The target is Immunity protein 21 of a polymorphic toxin system from Micromonosporaceae, possibly a single domain of it.

Target sequence: MTFAMVDYHGHCETLSDPADAADWFDEQAGTIMSHGGSGQVIRFGRADGATELRVDIDVDVDLAALCWVADGAHAVEFDPVAAITVLESPDTGLITVPASRARVRAATARQAVLEYVTTGQRPTCVTWVRDPDHPDEPG

Starting minibinder sequence: GKKEREQFLAFLIDIAFNLMKKIEERDPSYDEKFESAYKQLRKYAVLARSLDEEEYKEIIEKVKEIIKELIEILKQ

A model of the two together, with the target as the first chain:
């Protein structure tokens, strides 16, 4: 089973195995974005499929939001600390990811990505919650 | 400063990526034609934090030239 990483421009990179995925994730997440920080959206899915795991991450402040696109669940590791600003896409530009969603550290997001590209399933290394105040939406 | 150089380089690379996407939307045959340019620009984005001033000036000029070529394609 082959997976893909999609950057905020929509460029798709095929991921061959977990070590390859780790290298691509680290390289992408560490890239300086046009707003002067590292805040960005990186998407993961099957190589020929839609996004299944969405990662809104800023490694400069060590915060990320994980979204399981099928049901809109988000990952939680700690109580809200801070919002982050990320480049979502060329069309939407900069967005704010609220503190209620940016609930994991960058290392935890990395671990979740590696688990996803190993199993093809929602990562089990984090706790997932649905936001009762938001409707179920596809990612 | 160093942060300002990194941000400006990232800004120019972002312009190039967006132009490439606009061209590919108009004519999908460019996807293959842009593969080399995409790889080169991605390499520059990765290196941005480690460039010295001379390397930065050289790479900025290369990215500007890529942008110029992309703009000419869009004018066609």
């Amino acid at each position: 089973m082959t997976f893909a990483m999609v950057d905020y421009h929509g460029h798709c990179e095929t991921l061959s195995d977990p070590a390859d995925a780790a290298d691509w994730f680290d390289e992408q997440a560490g890239t300086i974005m046009s707003h002067g920080g590292s805040g960005q959206v990186i998407r993961f899915g099957r190589a020929d499929g839609a996004t299944e795991l969405r990662v809104d991450i800023d490694v400069d402040v060590d915060l990320a939001a994980l979204c399981w696109v099928a049901d809109g669940a988000h990952a939680v590791e700690f109580d809200p600390v801070a919002a982050i600003t990320v480049l979502e896409s060329p069309d939407t530009g900069l967005i704010t990811v609220p503190a209620s969603r940016a609930r994991v550290r960058a290392a935890t997001a990395r671990q979740a990505v590696l688990e996803y590209v190993t199993t093809g399933q929602r990562p089990t290394c984090v706790t997932w919650v649905r936001d009762p105040d938001h409707p179920d939406e596809p990612g | 400063g160093k942060k300002e150089r990194e941000q400006f380089l990232a800004f120019l690379i972002d312009i190039a990526f967006n132009l490439m996407k606009k061209i590919e939307e108009r004519d999908p045959s460019y996807d293959e034609k842009f593969e080399s340019a995409y790889k080169q620009l991605r390499k520059y984005a990765v290196l941005a934090r480690s460039l010295d001033e001379e390397e930065y000036k050289e790479i900025i000029e290369k990215v500007k030239e890529i942008i110029k070529e992309l703009i000419e394609i869009l004018k066609q």

All structures and effects described here are computed predictions, and none has been checked by experiment.

Would you expect the mutation K62I, in the binder's third helix, to help it engage the target?

Result: Yes, it is predicted to help. Neither K62 nor I62 keeps a steady contact with the target, so the interface does not explain the gain. The hydrophobic side chain may suit the binder's own fold. K62I is carried forward, and each mutant that follows is built on, and compared with, the best design so far.

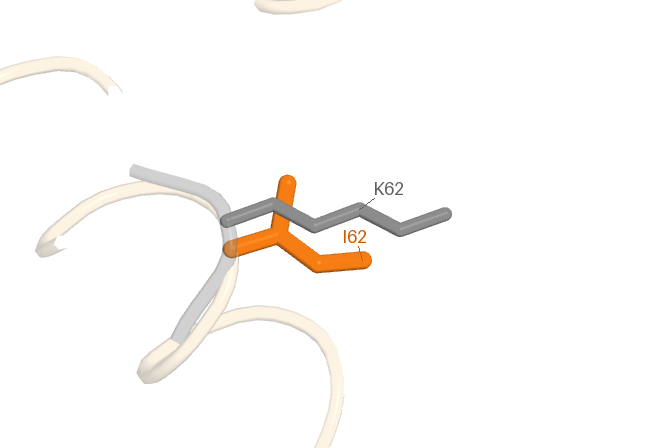
Close-up of K62I, with the old side chain in gray and the new one in orange; target residues, blue in these views, are too distant to appear here. Each close-up shows one of several predicted models, with close polar atoms joined by dashes; the text follows the consensus of the predictions, so the two can differ.

Is R42Y, in the binder's second helix, likely to hurt the interaction?

Result: Yes, the predicted damage is large, and the mutation is dropped. R42 lies against the target's W24, forms a salt bridge with E27 and hydrogen-bonds to Q28. With tyrosine, the binder cannot be placed reliably on the target. A neutral ring probably cannot replace a long, flexible cation beside this acidic surface.

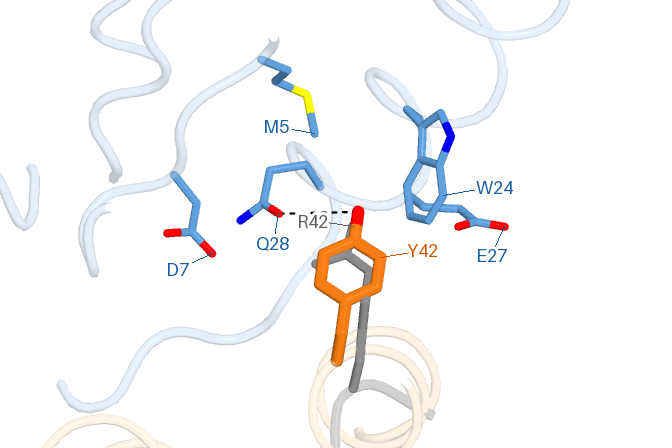
R42Y with target residues M5, D7, W24, E27 and Q28.

Describe the change in predicted affinity resulting from F17D, in the binder's first helix.

Result: Predicted affinity falls sharply, so F17 stays. Its ring rests against the target's H9, whereas aspartate makes no lasting contact and the binder docks differently. A short, charged side chain seems a poor substitute for an aromatic surface next to this histidine.

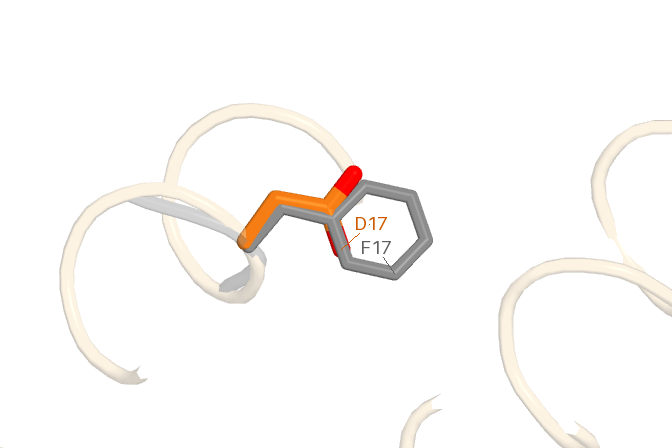
Close-up of F17D with the two binders superimposed and no target residue near enough to draw.

Judge the A45D mutant, altered in the binder's second helix: does modelled binding drop?

Result: Yes, it drops steeply, and the mutant is discarded. A45 only grazes the target's T31, yet with aspartate no dependable complex emerges. The alanine probably sits where the two proteins come close, leaving little room for a larger group or for the water a charge needs.

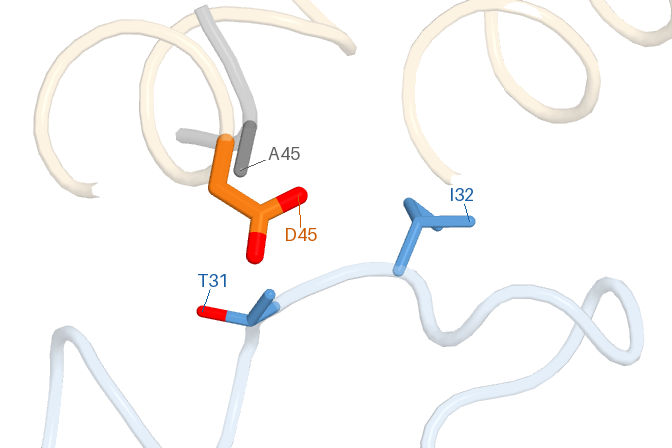
A45D beside target residues T31 and I32.

Would you expect Y38W, in the binder's second helix, to improve engagement?

Result: Yes, the prediction is that it should. Y38 leans on the target's H11, while W38 reaches both H9 and H11, suggesting that the broader ring covers this histidine patch better. Elsewhere, the binder's K21 gains contact with the target's H9 and its K39 with W24, and its R42 switches salt-bridge partner from E27 to E13. The binder's N18 leaves the target's P90, and its R49 loses a hydrogen bond to the target's S38. Y38W joins K62I in the best design so far.

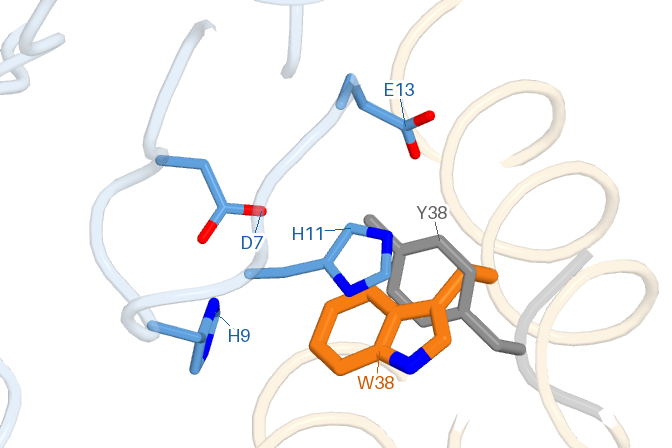
Y38W among target residues D7, H9, H11 and E13.

Could you say whether A45G is likely to weaken the interaction?

Result: Yes, it is predicted to weaken it, and alanine is retained. A45 now presses against the target's T31, and its backbone hydrogen-bonds to the backbone of I32. Glycine keeps that bond but loses the packing. The binder's A48 also slips off the target's I32, although its R49 regains the bond to S38. The methyl group may both fill a small space and steady the helix, which glycine tends to loosen.

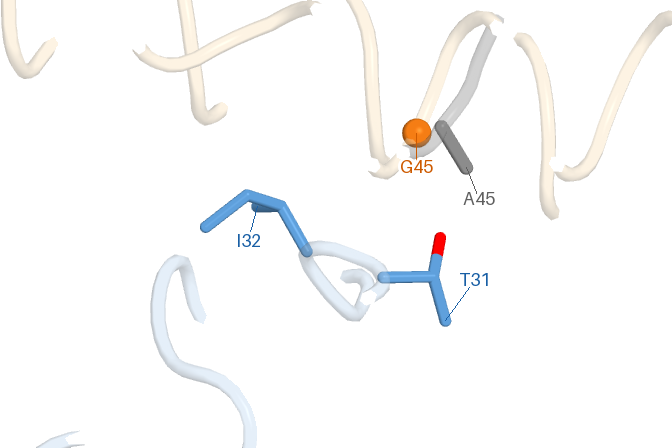
A45G next to target residues T31 and I32.

What happens to predicted affinity with K43R, in the binder's second helix?

Result: Predicted affinity holds about steady. Lysine and arginine both just brush the target's E27. Exchanging one positive side chain for another at the edge of the interface apparently matters little, and the best design so far keeps K43.

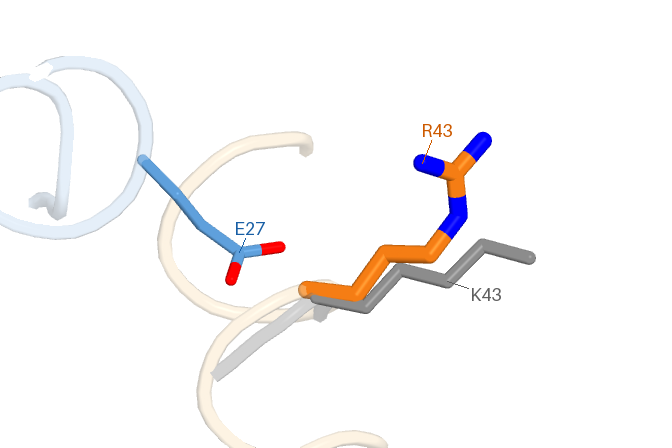
K43R near the target's E27.

Judge R42Y now that the binder carries W38: does predicted binding drop?

Result: Yes, it drops a long way, and R42 stays. Here the arginine contacts the target's E13, W24 and E27, with a salt bridge to E13 and a hydrogen bond to Q28. Tyrosine touches W24 and hydrogen-bonds to D7 and Q28, but cannot form the salt bridge. The binder's R49 picks up the target's S38, while its Q7 loses a hydrogen bond to the backbone of H35, its W38 leaves H9, and its A45 loses the backbone bond to I32. Neutral hydrogen bonds seem unable to make up for the charge and fit of arginine.

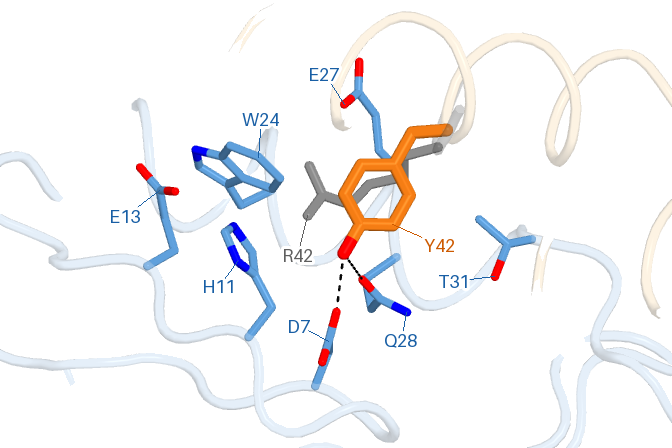
R42Y with target residues D7, H11, E13, W24, E27, Q28 and T31.

Should F17S help this binder engage the target?

Result: No, it is expected to hinder engagement, so it is not kept. Serine still touches the target's H9, and the binder's R49 gains a hydrogen bond to the target's S38, so no lost partner accounts for the decline. Presumably serine covers much less of the histidine than a phenyl ring does.

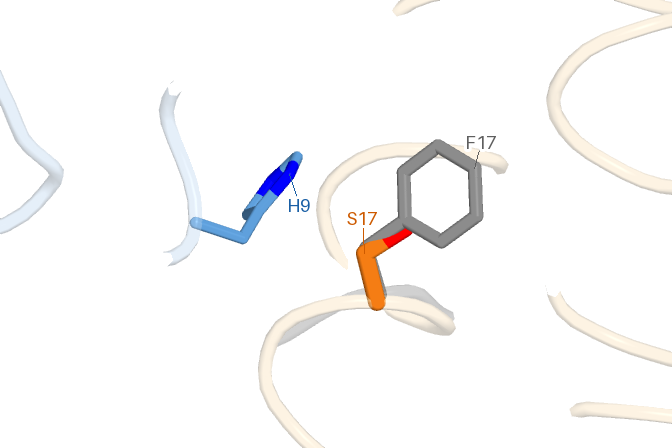
F17S beside the target's H9.

Is A48Y, in the binder's second helix, likely to harm the interaction?

Result: Yes, the predicted harm is severe, and A48 remains. The alanine nestles against the target's I32, and replacing it with tyrosine leaves no trustworthy docking arrangement. The ring is probably too bulky for a spot where the helix lies close to the target's loop.

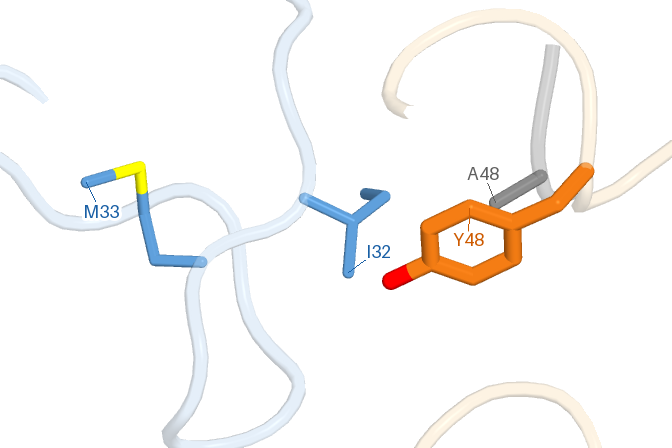
A48Y with target residues I32 and M33.

Describe how K21R, in the binder's first helix, changes predicted affinity.

Result: Predicted affinity falls, and lysine is kept. K21 lies along the target's H9 and G10 and hydrogen-bonds to the backbone of G10. Arginine bonds to the backbone of H9 instead and extends its packing to H11, while the binder's R49 gains the bond to the target's S38. The wider contact brings no benefit, perhaps because lysine's compact tip is better placed to reach G10.

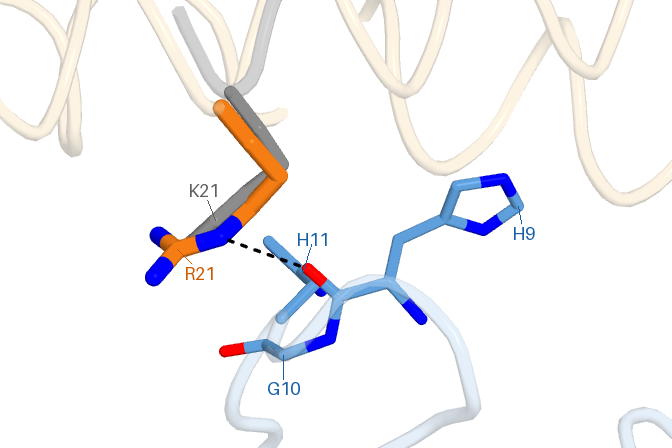
K21R against target residues H9, G10 and H11.

Judge the K21Y mutant: does computed binding decline?

Result: Yes, it declines heavily, and the mutation is rejected. Tyrosine scarcely reaches the target's H9 and G10 and lacks lysine's hydrogen bond to the G10 backbone. The second helix is affected too: the binder's K39 leaves the target's W24, its A45 loses the backbone bond to I32, its R42 trades E13 for E27, and its R49 gains S38. Both substitutions at position 21 give up the G10 bond, which suggests that this bond helps seat the binder.

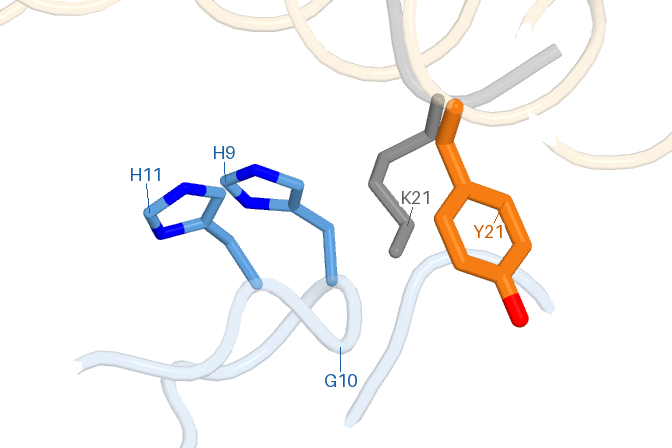
K21Y against target residues H9, G10 and H11.

Would you expect R49Q, in the binder's second helix, to help engagement?

Result: No, it is predicted to hinder it greatly, so R49 stays. The arginine runs across the target's I32 and forms a salt bridge with D60. With glutamine, which is shorter and uncharged, the binder finds no convincing position. The pairing with D60 probably anchors this end of the helix.

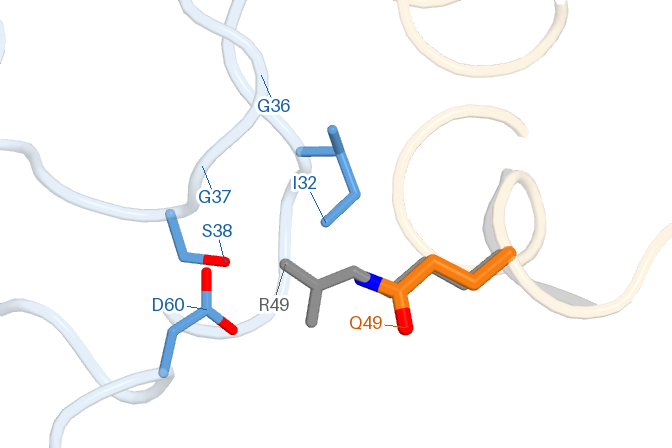
R49Q with target residues I32, G36, G37, S38 and D60.

Could you tell me whether V46Y, in the binder's second helix, is likely to hurt the interaction?

Result: No, it is predicted to help. V46 touches the target's E27 and T31, while Y46 lies over E27 and G30. Glycine has no side chain, so G30 may offer an open surface for a flat ring. The binder's R42 adds a salt bridge to the target's E27 and now packs against Q28 instead of hydrogen-bonding to it, and its R49 gains a hydrogen bond to the G30 backbone. V46Y is carried forward with K62I and Y38W.

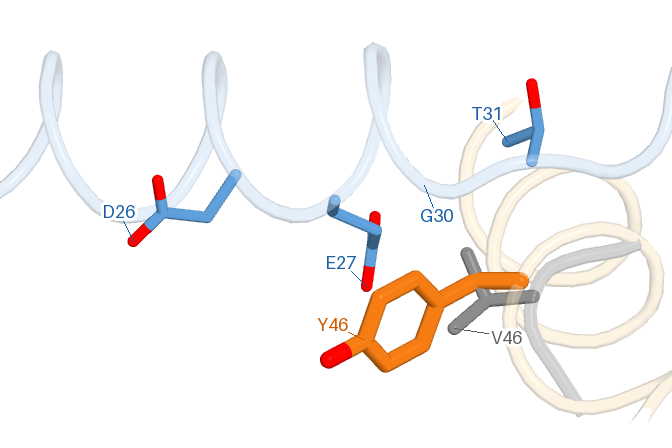
V46Y with target residues D26, E27, G30 and T31.

How does predicted affinity respond to A45G with Y46 now beside it?

Result: Predicted affinity falls sharply, and A45 is retained. Glycine keeps the backbone bond to the target's I32 and makes a hydrogen bond from its backbone to T31, but no longer packs against that threonine. The binder's R42 also loses its salt bridge to the target's E27. Taken with A45D, this suggests that the position needs a small nonpolar side chain, with aspartate too large or too charged and glycine too little.

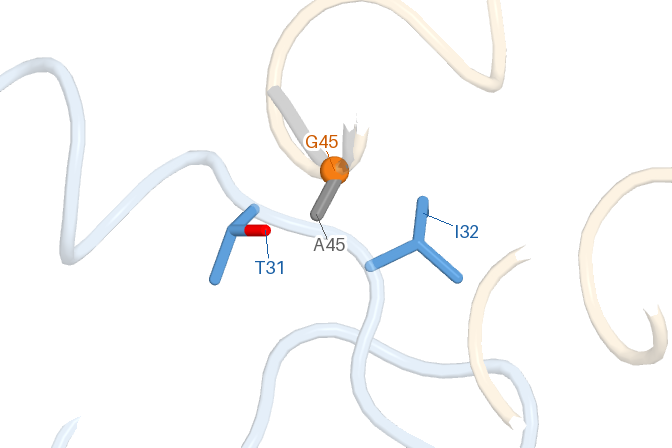
A45G in the Y46 design, with target residues T31 and I32.

Judge the D52T mutant, altered in the loop after the binder's second helix: does predicted binding drop?

Result: No, it stays about level, and the best design so far keeps D52. Neither side chain holds a contact with the target. The binder's R49 loses its hydrogen bond to the target's G30 backbone at no evident cost, so that bond may be dispensable.

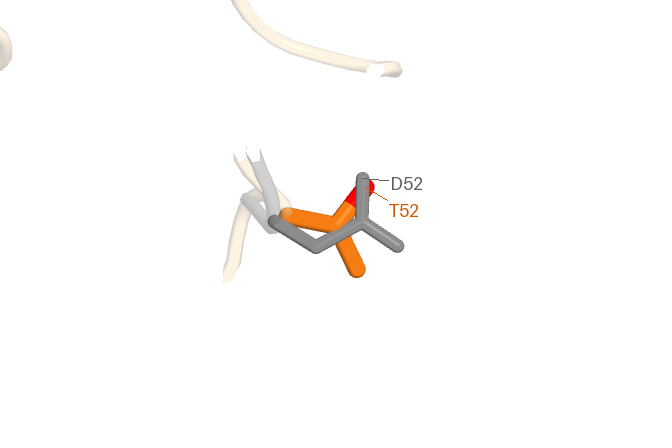
Close-up of D52T, with no target residue near enough to draw.

Would you expect F17Q to help the binder engage the target?

Result: No, it is predicted to be much worse, and it is set aside. F17 rests on the target's H9, but the glutamine mutant has no reliable bound arrangement. Aspartate, serine and glutamine differ in length and charge, yet all fall short, pointing to a need for a large hydrophobic or aromatic group here.

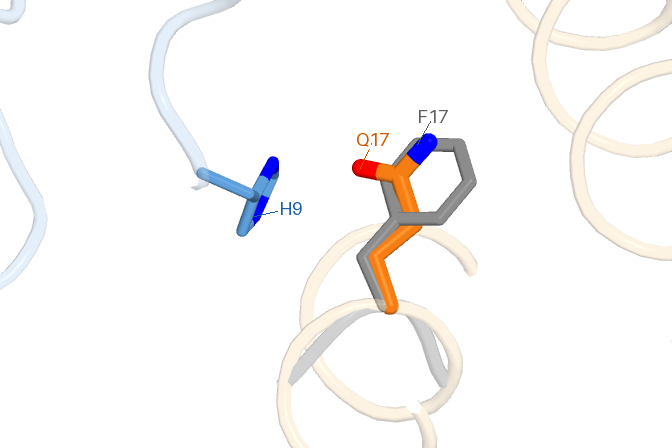
F17Q laid onto the earlier design's pose, with the target's H9.

Is R42P likely to hurt the interaction?

Result: Yes, it likely hurts it badly, and arginine stays. R42 now forms salt bridges with the target's E13 and E27 and lies against W24, E27 and Q28. No credible complex is obtained with proline. Like tyrosine, it removes the positive charge, and because it lacks a backbone NH it may also distort the helix.

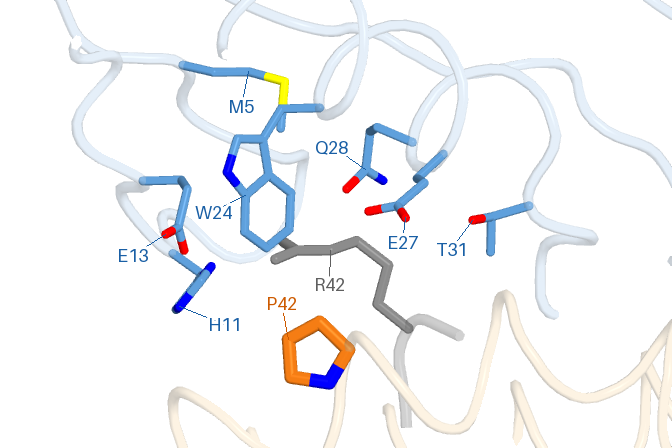
R42P with target residues M5, H11, E13, W24, E27, Q28 and T31.

Describe the change in predicted affinity resulting from W38H.

Result: Predicted affinity falls, so W38 is kept. Tryptophan spans the target's H9 and H11, whereas histidine reaches only H11, as tyrosine did. The binder's R49 also loses its bond to the target's G30 backbone. The comparison among these aromatic residues suggests that the ring must be broad enough to meet both histidines.

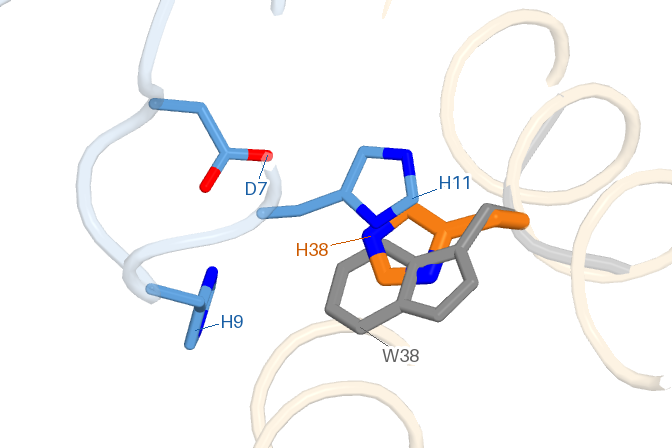
W38H with target residues D7, H9 and H11.

The best design overall carries Y38W, V46Y and K62I. It is predicted to bind far better than the starting design, and its interface is modelled with confidence.

Final sequence: GKKEREQFLAFLIDIAFNLMKKIEERDPSYDEKFESAWKQLRKYAYLARSLDEEEYKEIIEIVKEIIKELIEILKQ

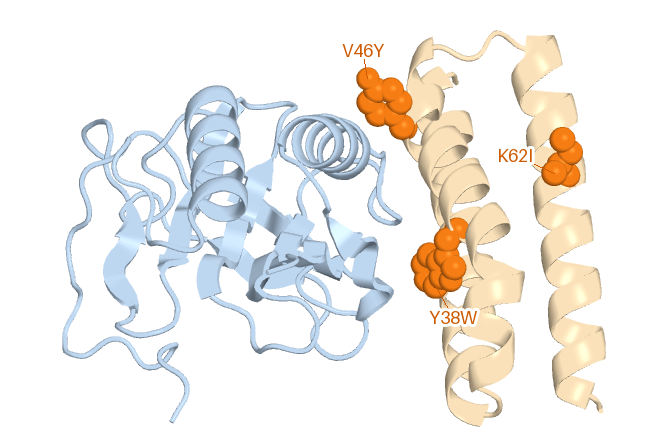
The final complex, with the target in pale blue, the binder in pale orange and the side chains that differ from the start as orange spheres.

Against this target, the predictions favor long, positive side chains facing the acidic residues. The binder's R42 pairs with the target's E13 and E27 while lying against W24, and its R49 pairs with D60 while lying across I32. Every neutral replacement tried at these positions carries a large predicted cost.

Around the target's H9, G10 and H11, the predictions favor phenylalanine at binder position 17, tryptophan at 38, and lysine at 21 to reach the G10 backbone. Tyrosine is preferred to valine at binder position 46, over the target's E27 and G30. Next to the target's T31 and I32, alanine fares best of the residues tried at binder positions 45 and 48. The binder's Q7, A10 and D14 also contact the target's loop from I32 to G36, with D14 hydrogen-bonding to H9, but no mutant probes their importance. Away from the interface, isoleucine is favored at binder position 62, for reasons the contacts do not reveal.

The changes to avoid in the binder, according to these predictions, are loss of charge at 42 or 49, a polar residue at 17, a smaller ring at 38, arginine or tyrosine at 21, glycine or aspartate at 45, and a bulky ring at 48.